# Reading an antibody interface on HcpA

The target is beta-lactamase HcpA, possibly a single domain of it.

Target sequence: MYRTGKGIKQDDFKAVKFYQKACDLKSGSGCFNLGIMYRTGKGIKQDDFKAVKFYQKACDLKSGSGCVNLGFMYELARALNKMILKQ

The binder is an antibody Fv, numbered sequentially along each chain.

Starting design: VH: QVQLVQSGGGVVQPRRSLRLSCAASGFDFSVSGMHWVRQAPGKGLEWVAVIGNGKLPTYYADSVKGRFTVSRDNSKNTLYLQMNSLRAEDTSVYYCARALRVLQPDGVVDPVIDTWGQGTLVTVSS VL: QPVLTQPPSASGSPGQRVTISCSGSSSIIGRLYINWYQQLPGTAPKLLIYSNNKRPSGVPDRFSGSKSGTSASLAISGLQSEDEAVYYCAATYYIDELYVVFGGGTKLTVL

The predicted pose of the binder on its target:
């Protein structure tokens, strides 16, 4: 069980390590799941910049999930910029 | 209010080309994923293509791959479908559609077609 | 590519409850979210249910969706004559490509 909604802390750490290795080996799904771990903060410190980085890498490796999550992050960034400009 | 207004349909001979247009308003077109879906007369819905925002890739149904090209012009808020080498079996009402990105509890983002244009009929007939 | 299978037709009388099934051909459907579309005669499809069981604003609560494993169901309670339409289930596949799968559609007749 490398990624779950109910894993123990050790299981989440193992999942992050596994996904990092898979992503280093050019697995699109590995990069995508690593991005999920960074965005949710499961098994690693939450970091949206790293999530975007790994979604981009997943998308470049033809992961549909990676591309969709990358698009979502762009959409959020656009919405935040609009909020700032309203001031 | 989200609107998708389509144009460009008509009757065309086999092996000819046609370009469909879909003008968008009421949402941020530049960051939205956009789809084409078609429906042959009396038949069900068939997905055709998707184009993402920015640098995201396009995808096509096998039935149209190599013949159809989806594109967008964000400065005009307009989605296009270029249909080349048309065949009788391409006869359909063509819908453009917007997909929302729905964040799910597990962190996965699921694209959902939520808004459709009015449809435009393409008839390929000799 | 996964397939979504629907009965070609369904019927009911006003006030009744009807259900429309949507069966997935692959275990992958169990990991995807099911959406439902209503297509009234001569009109574009309209989103009715998304994420298995959520209603967009403006859709009456007599429409409901559910999913168990690779099977999904649309329920319509308090059936009305204006519910006569074709209903499609759909899922977006996005693991290594991106495409949308539609079921074959169910024509609902209101008697």
């Amino acid at each position: 069980m490398y990624r779950t909604g109910k894993g123990i802390k050790q299981d989440d750490f193992k999942a992050v390590k596994f996904y990092q290795k898979a992503c280093d080996l050019k697995s699109g799904s590995g990069c995508f799941n690593l991005g999920i771990m960074y965005r949710t903060g499961k098994g690693i410190k939450q970091d949206d910049f790293k999530a975007v980085k790994f979604y981009q890498k997943a998308c470049d490796l033809k992961s549909g999930s990676g591309c969709v999550n990358l698009g979502f992050m762009y959409e959020l960034a656009r919405a935040l910029n609009k909020m700032i400009l309203k001031q | 209010q989200v609107q998708l207004v389509q144009s460009g349909g008509g009757v065309v001979q086999p092996r000819r080309s046609l370009r469909l247009s879909c003008a968008a308003s009421g949402f941020d077109f530049s960051v939205s994923g956009m789809h084409w879906v078609r429906q042959a007369p009396g038949k069900g819905l068939e997905w055709v293509a998707v184009i993402g925002n920015g640098k995201l890739p396009t995808y096509y149904a096998d039935s149209v791959k190599g013949r159809f090209t989806v594109s967008r012009d964000n400065s005009k808020n307009t989605l296009y479908l270029q249909m080349n080498s048309l065949r009788a079996e391409d006869t359909s009402v063509y819908y453009c559609a917007r997909a929302l990105r729905v964040l799910q509890p597990d962190g996965v983002v699921d694209p959902v077609i939520d808004t459709w244009g009015q449809g435009t009929l393409v008839t390929v007939s000799s | 590519q996964p397939v979504l299978t629907q009965p070609p037709s369904a019927s009911g009388s006003p006030g009744q409850r009807v259900t429309i099934s949507c069966s997935g051909s692959s275990s992958i459907i169990g990991r995807l979210y099911i959406n439902w579309y209503q297509q009234l005669p001569g009109t574009a499809p309209k989103l009715l249910i998304y994420s298995n069981n959520k209603r967009p604003s403006g859709v009456p609560d007599r429409f409901s969706g559910s999913k168990s494993g690779t099977s999904a169901s649309l329920a319509i309670s308090g059936l009305q004559s204006e519910d006569e339409a074709v209903y499609y289930c759909a899922a977006t596949y996005y693991i290594d490509e991106l495409y949308v799968v539609f079921g074959g559609g169910t024509k609902l007749t209101v008697l």

The site is mostly helical, with nonpolar Val68 and Phe72 lying between the target's Lys62–Ser63 loop and its charged Glu75 and Arg78. All structures and binding changes here come from computation, not experiment. Each candidate is built on and compared with the template, the best design so far.

## Candidate 1

Q: Heavy-chain Val109 packs against target Val68, Asn69 and Phe72, and its backbone hydrogen-bonds to Asn69. What does phenylalanine in its place do?

A: It is predicted to diminish binding sharply. No reliable pose emerges; the ring may be too large for this spot.

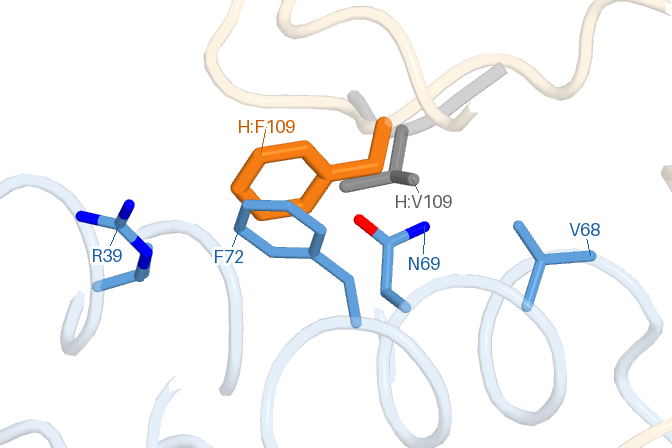
Phenylalanine in place of heavy-chain Val109 near target Val68, Asn69 and Phe72, with the old side chain gray, the new orange and the target blue. These views use one predicted model apiece and draw its polar contacts as dashes; a bond that most other predictions lack is treated as absent in the text.

## Candidate 2

Q: Heavy-chain Leu103 rests against target Phe72. How does tryptophan fare there?

A: This candidate is far less likely to bind, by the model. Its placement is uncertain, so crowding is only a guess.

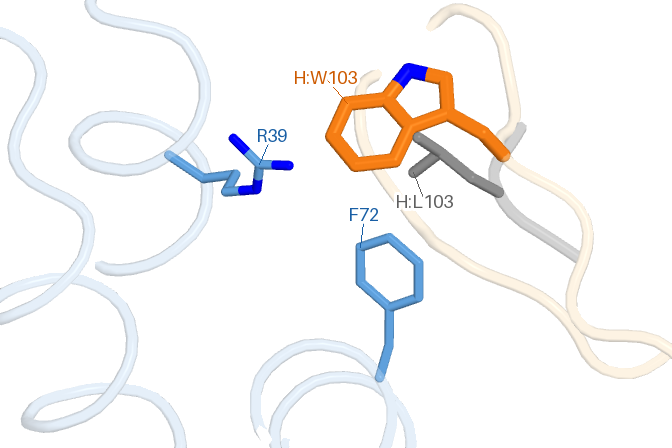
Tryptophan in place of heavy-chain Leu103, with target Arg39 and Phe72.

## Candidate 3

Q: Light-chain Asp96 grazes target Lys62 and Gly64. What follows from threonine in its place?

A: The substitution is predicted to be deleterious, leaving no dependable pose. Perhaps the negative charge complements Lys62.

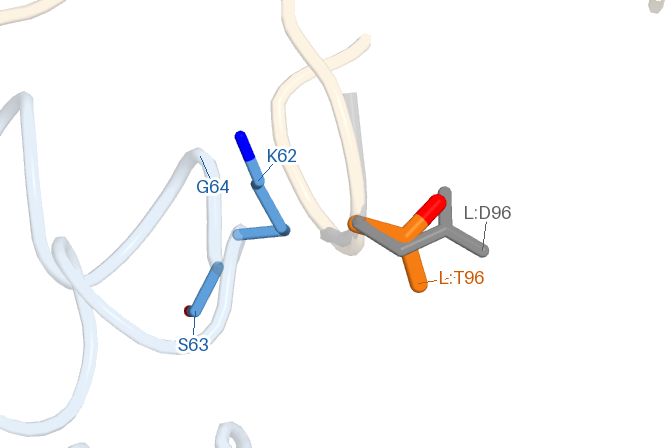
Threonine in place of light-chain Asp96, with target Lys62, Ser63 and Gly64.

## Candidate 4

Q: Heavy-chain Asp28 packs against target Arg78 and forms a salt bridge with it. What about tryptophan here?

A: It underperforms in silico. The pose is unresolved, but neutral tryptophan cannot form that salt bridge, a plausible cost.

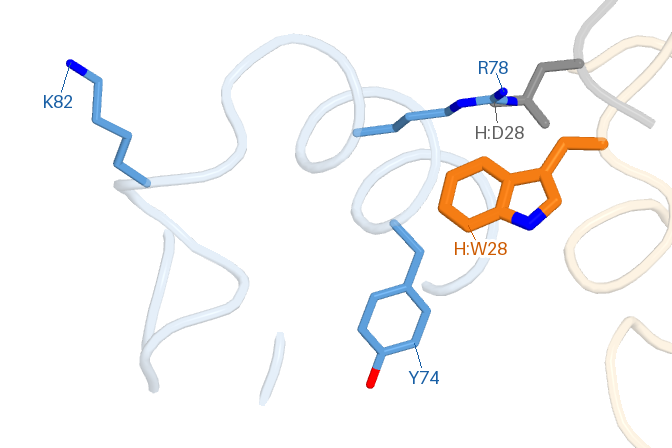
Tryptophan in place of heavy-chain Asp28, with target Tyr74, Arg78 and Lys82.

## Candidate 5

Q: Heavy-chain Asn53 brushes target Gly71 and Tyr74. Light-chain Tyr94 packs on Gly64 and Ser65, hydrogen-bonding to Ser65 through its backbone. What happens with glutamine in place of Asn53 and threonine in place of Tyr94?

A: The pair is predicted to boost binding and becomes the template. Longer Gln53 hydrogen-bonds to Gly71's backbone, while Thr94 adds a backbone bond to Gly64 and a side-chain bond to Ser65. Either substitution could be responsible.

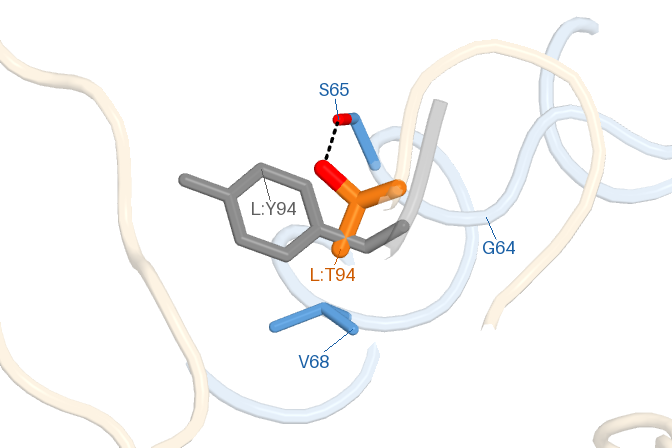
Threonine in place of light-chain Tyr94, with target Gly64, Ser65 and Val68.

## Candidate 6

Q: Light-chain Thr94 bonds to target Gly64 and Ser65, and heavy-chain Val109 contacts Val68, Asn69 and Phe72. What if serine takes the place of Thr94, and phenylalanine that of Val109?

A: The candidate underperforms badly in silico, with no trustworthy pose. Phe109 alone does likewise, so serine cannot be judged.

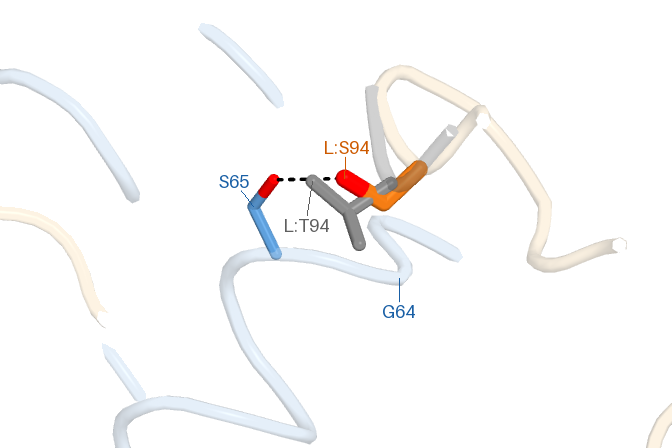
Serine in place of light-chain Thr94, with target Gly64 and Ser65.

## Candidate 7

Q: Starting from those same contacts, how do glutamine in place of heavy-chain Val109 and leucine in place of light-chain Thr94 fare?

A: They are predicted to be strongly deleterious, and the complex is uncertain. Glutamine brings polarity to a largely nonpolar patch and leucine lacks threonine's hydroxyl; either might matter.

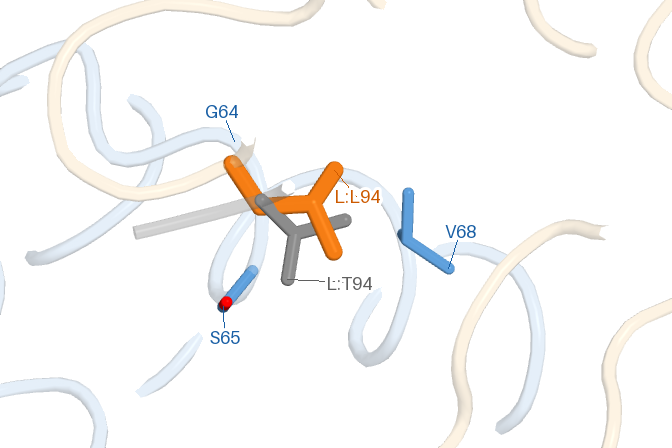
Leucine in place of light-chain Thr94, with target Gly64, Ser65 and Val68.

## Candidate 8

Q: Heavy-chain Ser30 hydrogen-bonds to target Arg78, and heavy-chain Leu103 touches Phe72. What comes of lysine in place of Ser30 and isoleucine in place of Leu103?

A: By the model, binding becomes less likely. Ile103 still meets Phe72, but Lys30 puts positive charge beside Arg78, suggesting repulsion. Heavy-chain Leu56 also loses target Cys67, although heavy-chain Asp110 gains a salt bridge to Arg3.

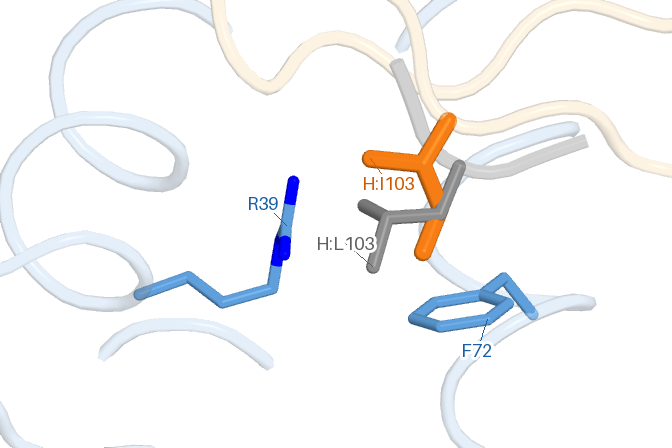
Isoleucine in place of heavy-chain Leu103, with target Arg39 and Phe72.

## Candidate 9

Q: Heavy-chain Asp28 pairs with target Arg78, while heavy-chain Tyr59 skims Lys62, Ser63, Gly64 and Cys67. What about phenylalanine in place of Asp28 and arginine in place of Tyr59?

A: Together they are predicted to diminish binding. Arg59 bonds to Lys62's backbone, but Phe28 hardly reaches Arg78, and heavy-chain Ser30 and Gln53 lose their hydrogen bonds. Losing the salt bridge may again contribute.

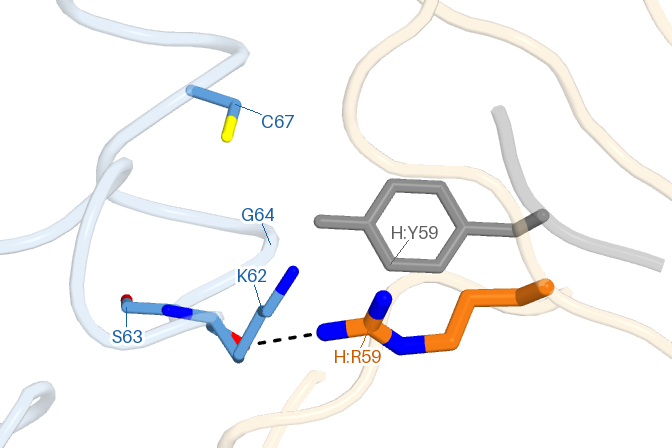
Arginine in place of heavy-chain Tyr59, with target Lys62, Ser63, Gly64 and Cys67.

## Candidate 10

Q: Light-chain Thr92 has no lasting target contact. What does valine in its place do?

A: It outperforms in silico and is carried forward. Val92 also stays clear of the target, but light-chain Glu97 gains backbone hydrogen bonds to Lys62 and Gly64, suggesting an indirect effect on loop shape.

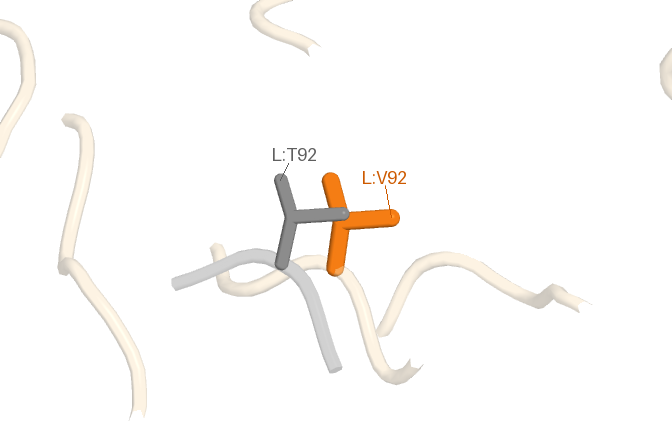
Valine in place of light-chain Thr92, with no target residue near enough to draw.

## Candidate 11

Q: Heavy-chain Pro57 sits against target Cys59 and Cys67, and heavy-chain Val109 against Asn69 and Phe72. What happens with leucine in place of Pro57 and phenylalanine in place of Val109?

A: A steep drop in binding is predicted, without a credible pose. Phe109 could explain it alone, leaving leucine's effect unknown.

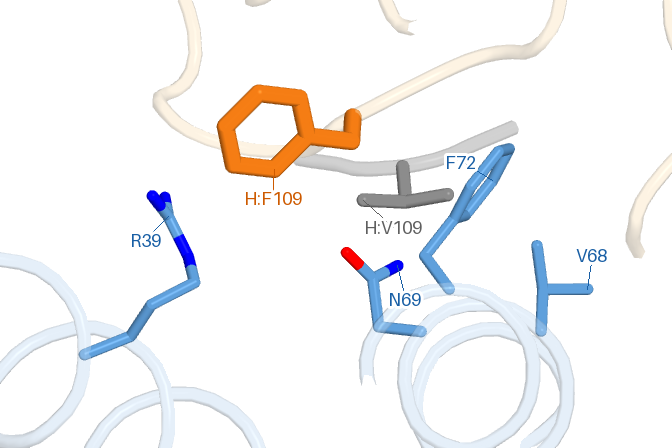
Phenylalanine in place of heavy-chain Val109, with target Val68, Asn69 and Phe72.

## Candidate 12

Q: Heavy-chain Arg101 packs on target Val68, Gly71 and Phe72 and salt-bridges Glu75; heavy-chain Pro57 meets Cys59 and Cys67. How do tryptophan in place of Arg101 and tyrosine in place of Pro57 fare?

A: The model makes this candidate much less likely to bind. Trp101 still packs, but its link to Glu75 is now a hydrogen bond. Tyr57 keeps only Cys67, and light-chain Glu97 loses its backbone bonds. Despite new contacts elsewhere, the bulky rings may distort the fit.

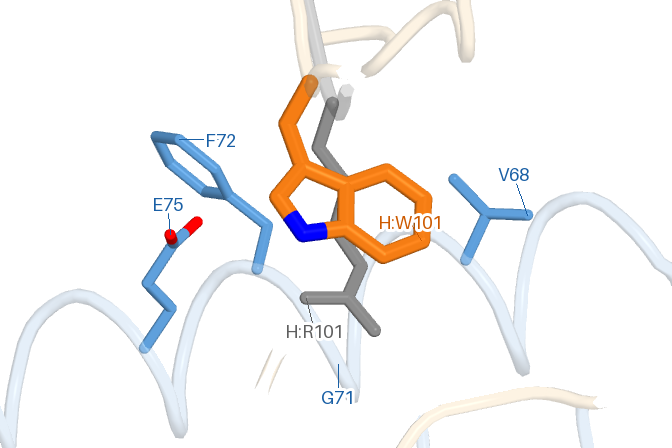
Tryptophan in place of heavy-chain Arg101, with target Val68, Gly71, Phe72 and Glu75.

## Candidate 13

Q: Heavy-chain Ser32 and Gly33 lack steady contacts, heavy-chain Arg101 pairs with target Glu75, and light-chain Glu97 bonds to Lys62 and Gly64. What follows from lysine in place of Ser32, phenylalanine in place of Gly33, leucine in place of Arg101 and serine in place of Glu97?

A: The set is predicted to be beneficial and becomes the template. Lys32 takes over the Glu75 salt bridge, Leu101 packs on Gly71, Phe72 and Glu75, and Ser97 loses the backbone bonds. Phe33 and light-chain Leu98 reach Val68, and heavy-chain Gly107 bonds to Asn69. Added nonpolar packing with the charge pair preserved may explain the gain, though no substitution is isolated.

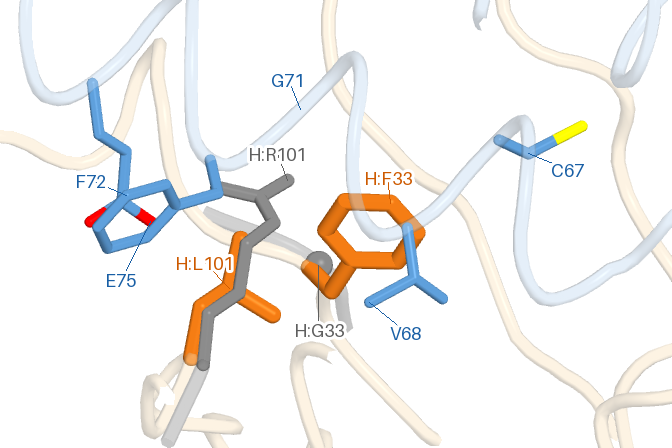
Leucine in place of heavy-chain Arg101 and phenylalanine in place of heavy-chain Gly33, with target Val68, Gly71, Phe72 and Glu75.

## Candidate 14

Q: Heavy-chain Asp28 and Ser30 hold target Arg78, heavy-chain Leu56 covers Cys67 and Leu70, and heavy-chain Asp106 grazes Ile36. What about asparagine in place of Asp28, threonine in place of Ser30, valine in place of Leu56 and phenylalanine in place of Asp106?

A: This combination underperforms in silico. The bonds to Arg78 vanish, shorter Val56 misses Leu70, and Phe106 still only brushes Ile36. The losses probably outweigh light-chain Ser97's new backbone bonds.

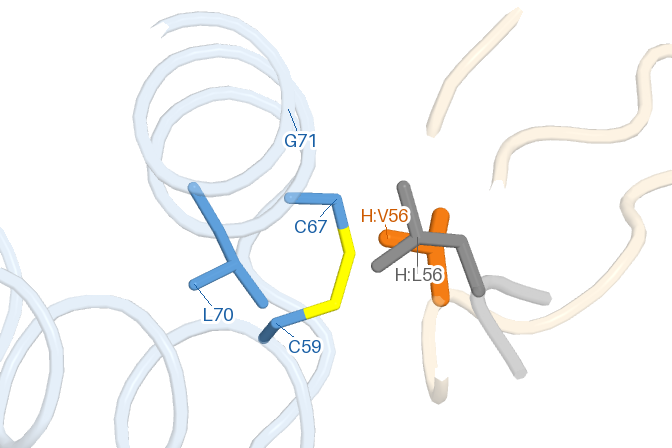
Valine in place of heavy-chain Leu56, with target Cys59, Cys67, Leu70 and Gly71.

## Candidate 15

Q: Heavy-chain Gln53 bonds to target Gly71 and packs on it and Tyr74; light-chain Ile28 has no steady contact. What do glycine in place of Gln53 and tyrosine in place of Ile28 do?

A: They are predicted to be roughly neutral, and the template stays. Neither new residue engages the target, while heavy-chain Lys32 gains packing on Glu75. Gln53 may be dispensable here.

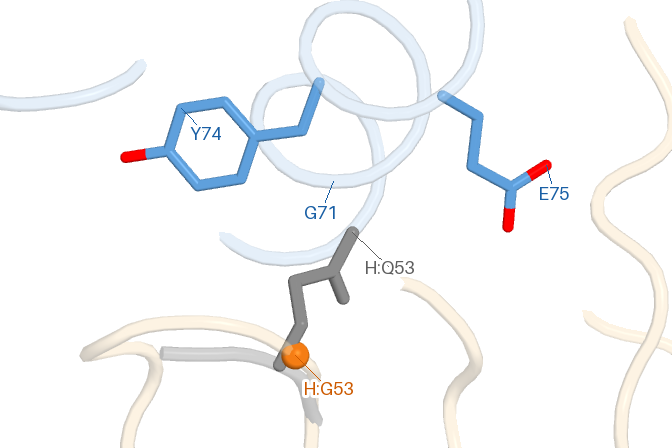
Glycine in place of heavy-chain Gln53, with target Gly71, Tyr74 and Glu75.

## Candidate 16

Q: Heavy-chain Leu56 covers target Cys67 and Leu70, and heavy-chain Leu101 covers Gly71, Phe72 and Glu75. Light-chain Asp96 and Ser97 skim Lys62 and Gly64. What happens with proline in place of Leu56, glycine in place of Leu101, arginine in place of Asp96 and glutamine in place of Ser97?

A: Diminished binding is predicted. Pro56 loses contact, Gly101 scarcely meets Phe72, and Arg96 and Gln97 remain peripheral. Lost nonpolar packing is a likely contributor.

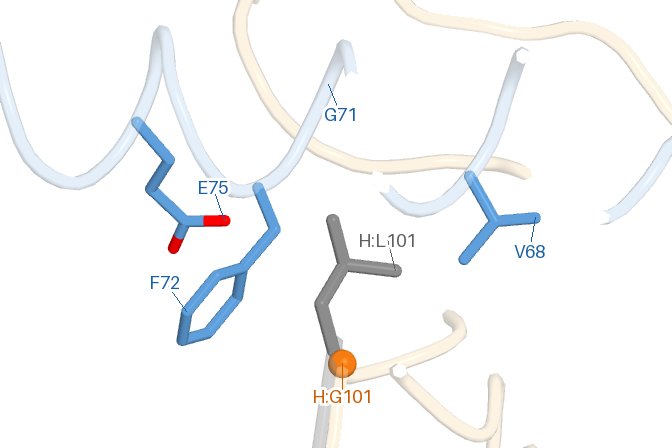
Glycine in place of heavy-chain Leu101, with target Val68, Gly71, Phe72 and Glu75.

## What the predictions favor

Candidate 13 is best overall and far outperforms the start in silico, with a confidently modelled interface. It carries heavy-chain Lys32, Phe33, Gln53 and Leu101, plus light-chain Val92, Thr94 and Ser97.

Final design: VH: QVQLVQSGGGVVQPRRSLRLSCAASGFDFSVKFMHWVRQAPGKGLEWVAVIGQGKLPTYYADSVKGRFTVSRDNSKNTLYLQMNSLRAEDTSVYYCARALLVLQPDGVVDPVIDTWGQGTLVTVSS VL: QPVLTQPPSASGSPGQRVTISCSGSSSIIGRLYINWYQQLPGTAPKLLIYSNNKRPSGVPDRFSGSKSGTSASLAISGLQSEDEAVYYCAAVYTIDSLYVVFGGGTKLTVL

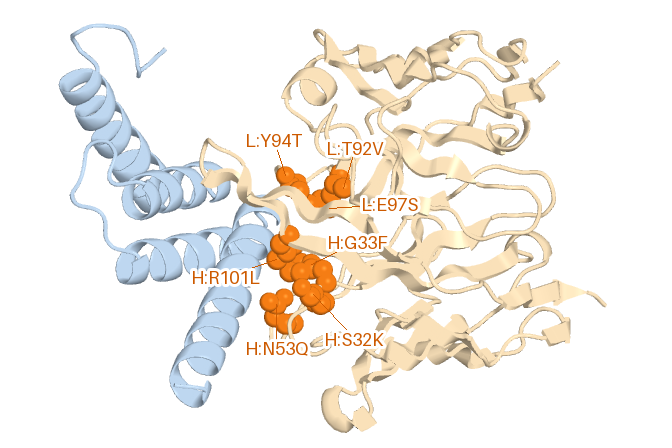
The final complex, with the target pale blue, the binder pale orange and side chains that differ from the start as orange spheres.

The predictions favor nonpolar cover for target Val68 and Phe72, from heavy-chain Phe33, Leu101, Leu103, Val109 and Pro111 and light-chain Leu98. Heavy-chain Leu56 and Pro57 extend that cover to Cys59, Cys67 and Leu70.

Around this patch, they favor matched polar partners: heavy-chain Asp28 and Ser30 for target Arg78, a positive side chain such as heavy-chain Lys32 for Glu75, and light-chain Thr94 hydrogen-bonding to Gly64 and Ser65.

They disfavor large rings at heavy-chain 103 and 109 and the loss of heavy-chain Asp28 or light-chain Asp96. Less certainly, since these changes come only in combinations, they argue against positive charge beside target Arg78 and against shortening heavy-chain Leu56 or Leu101.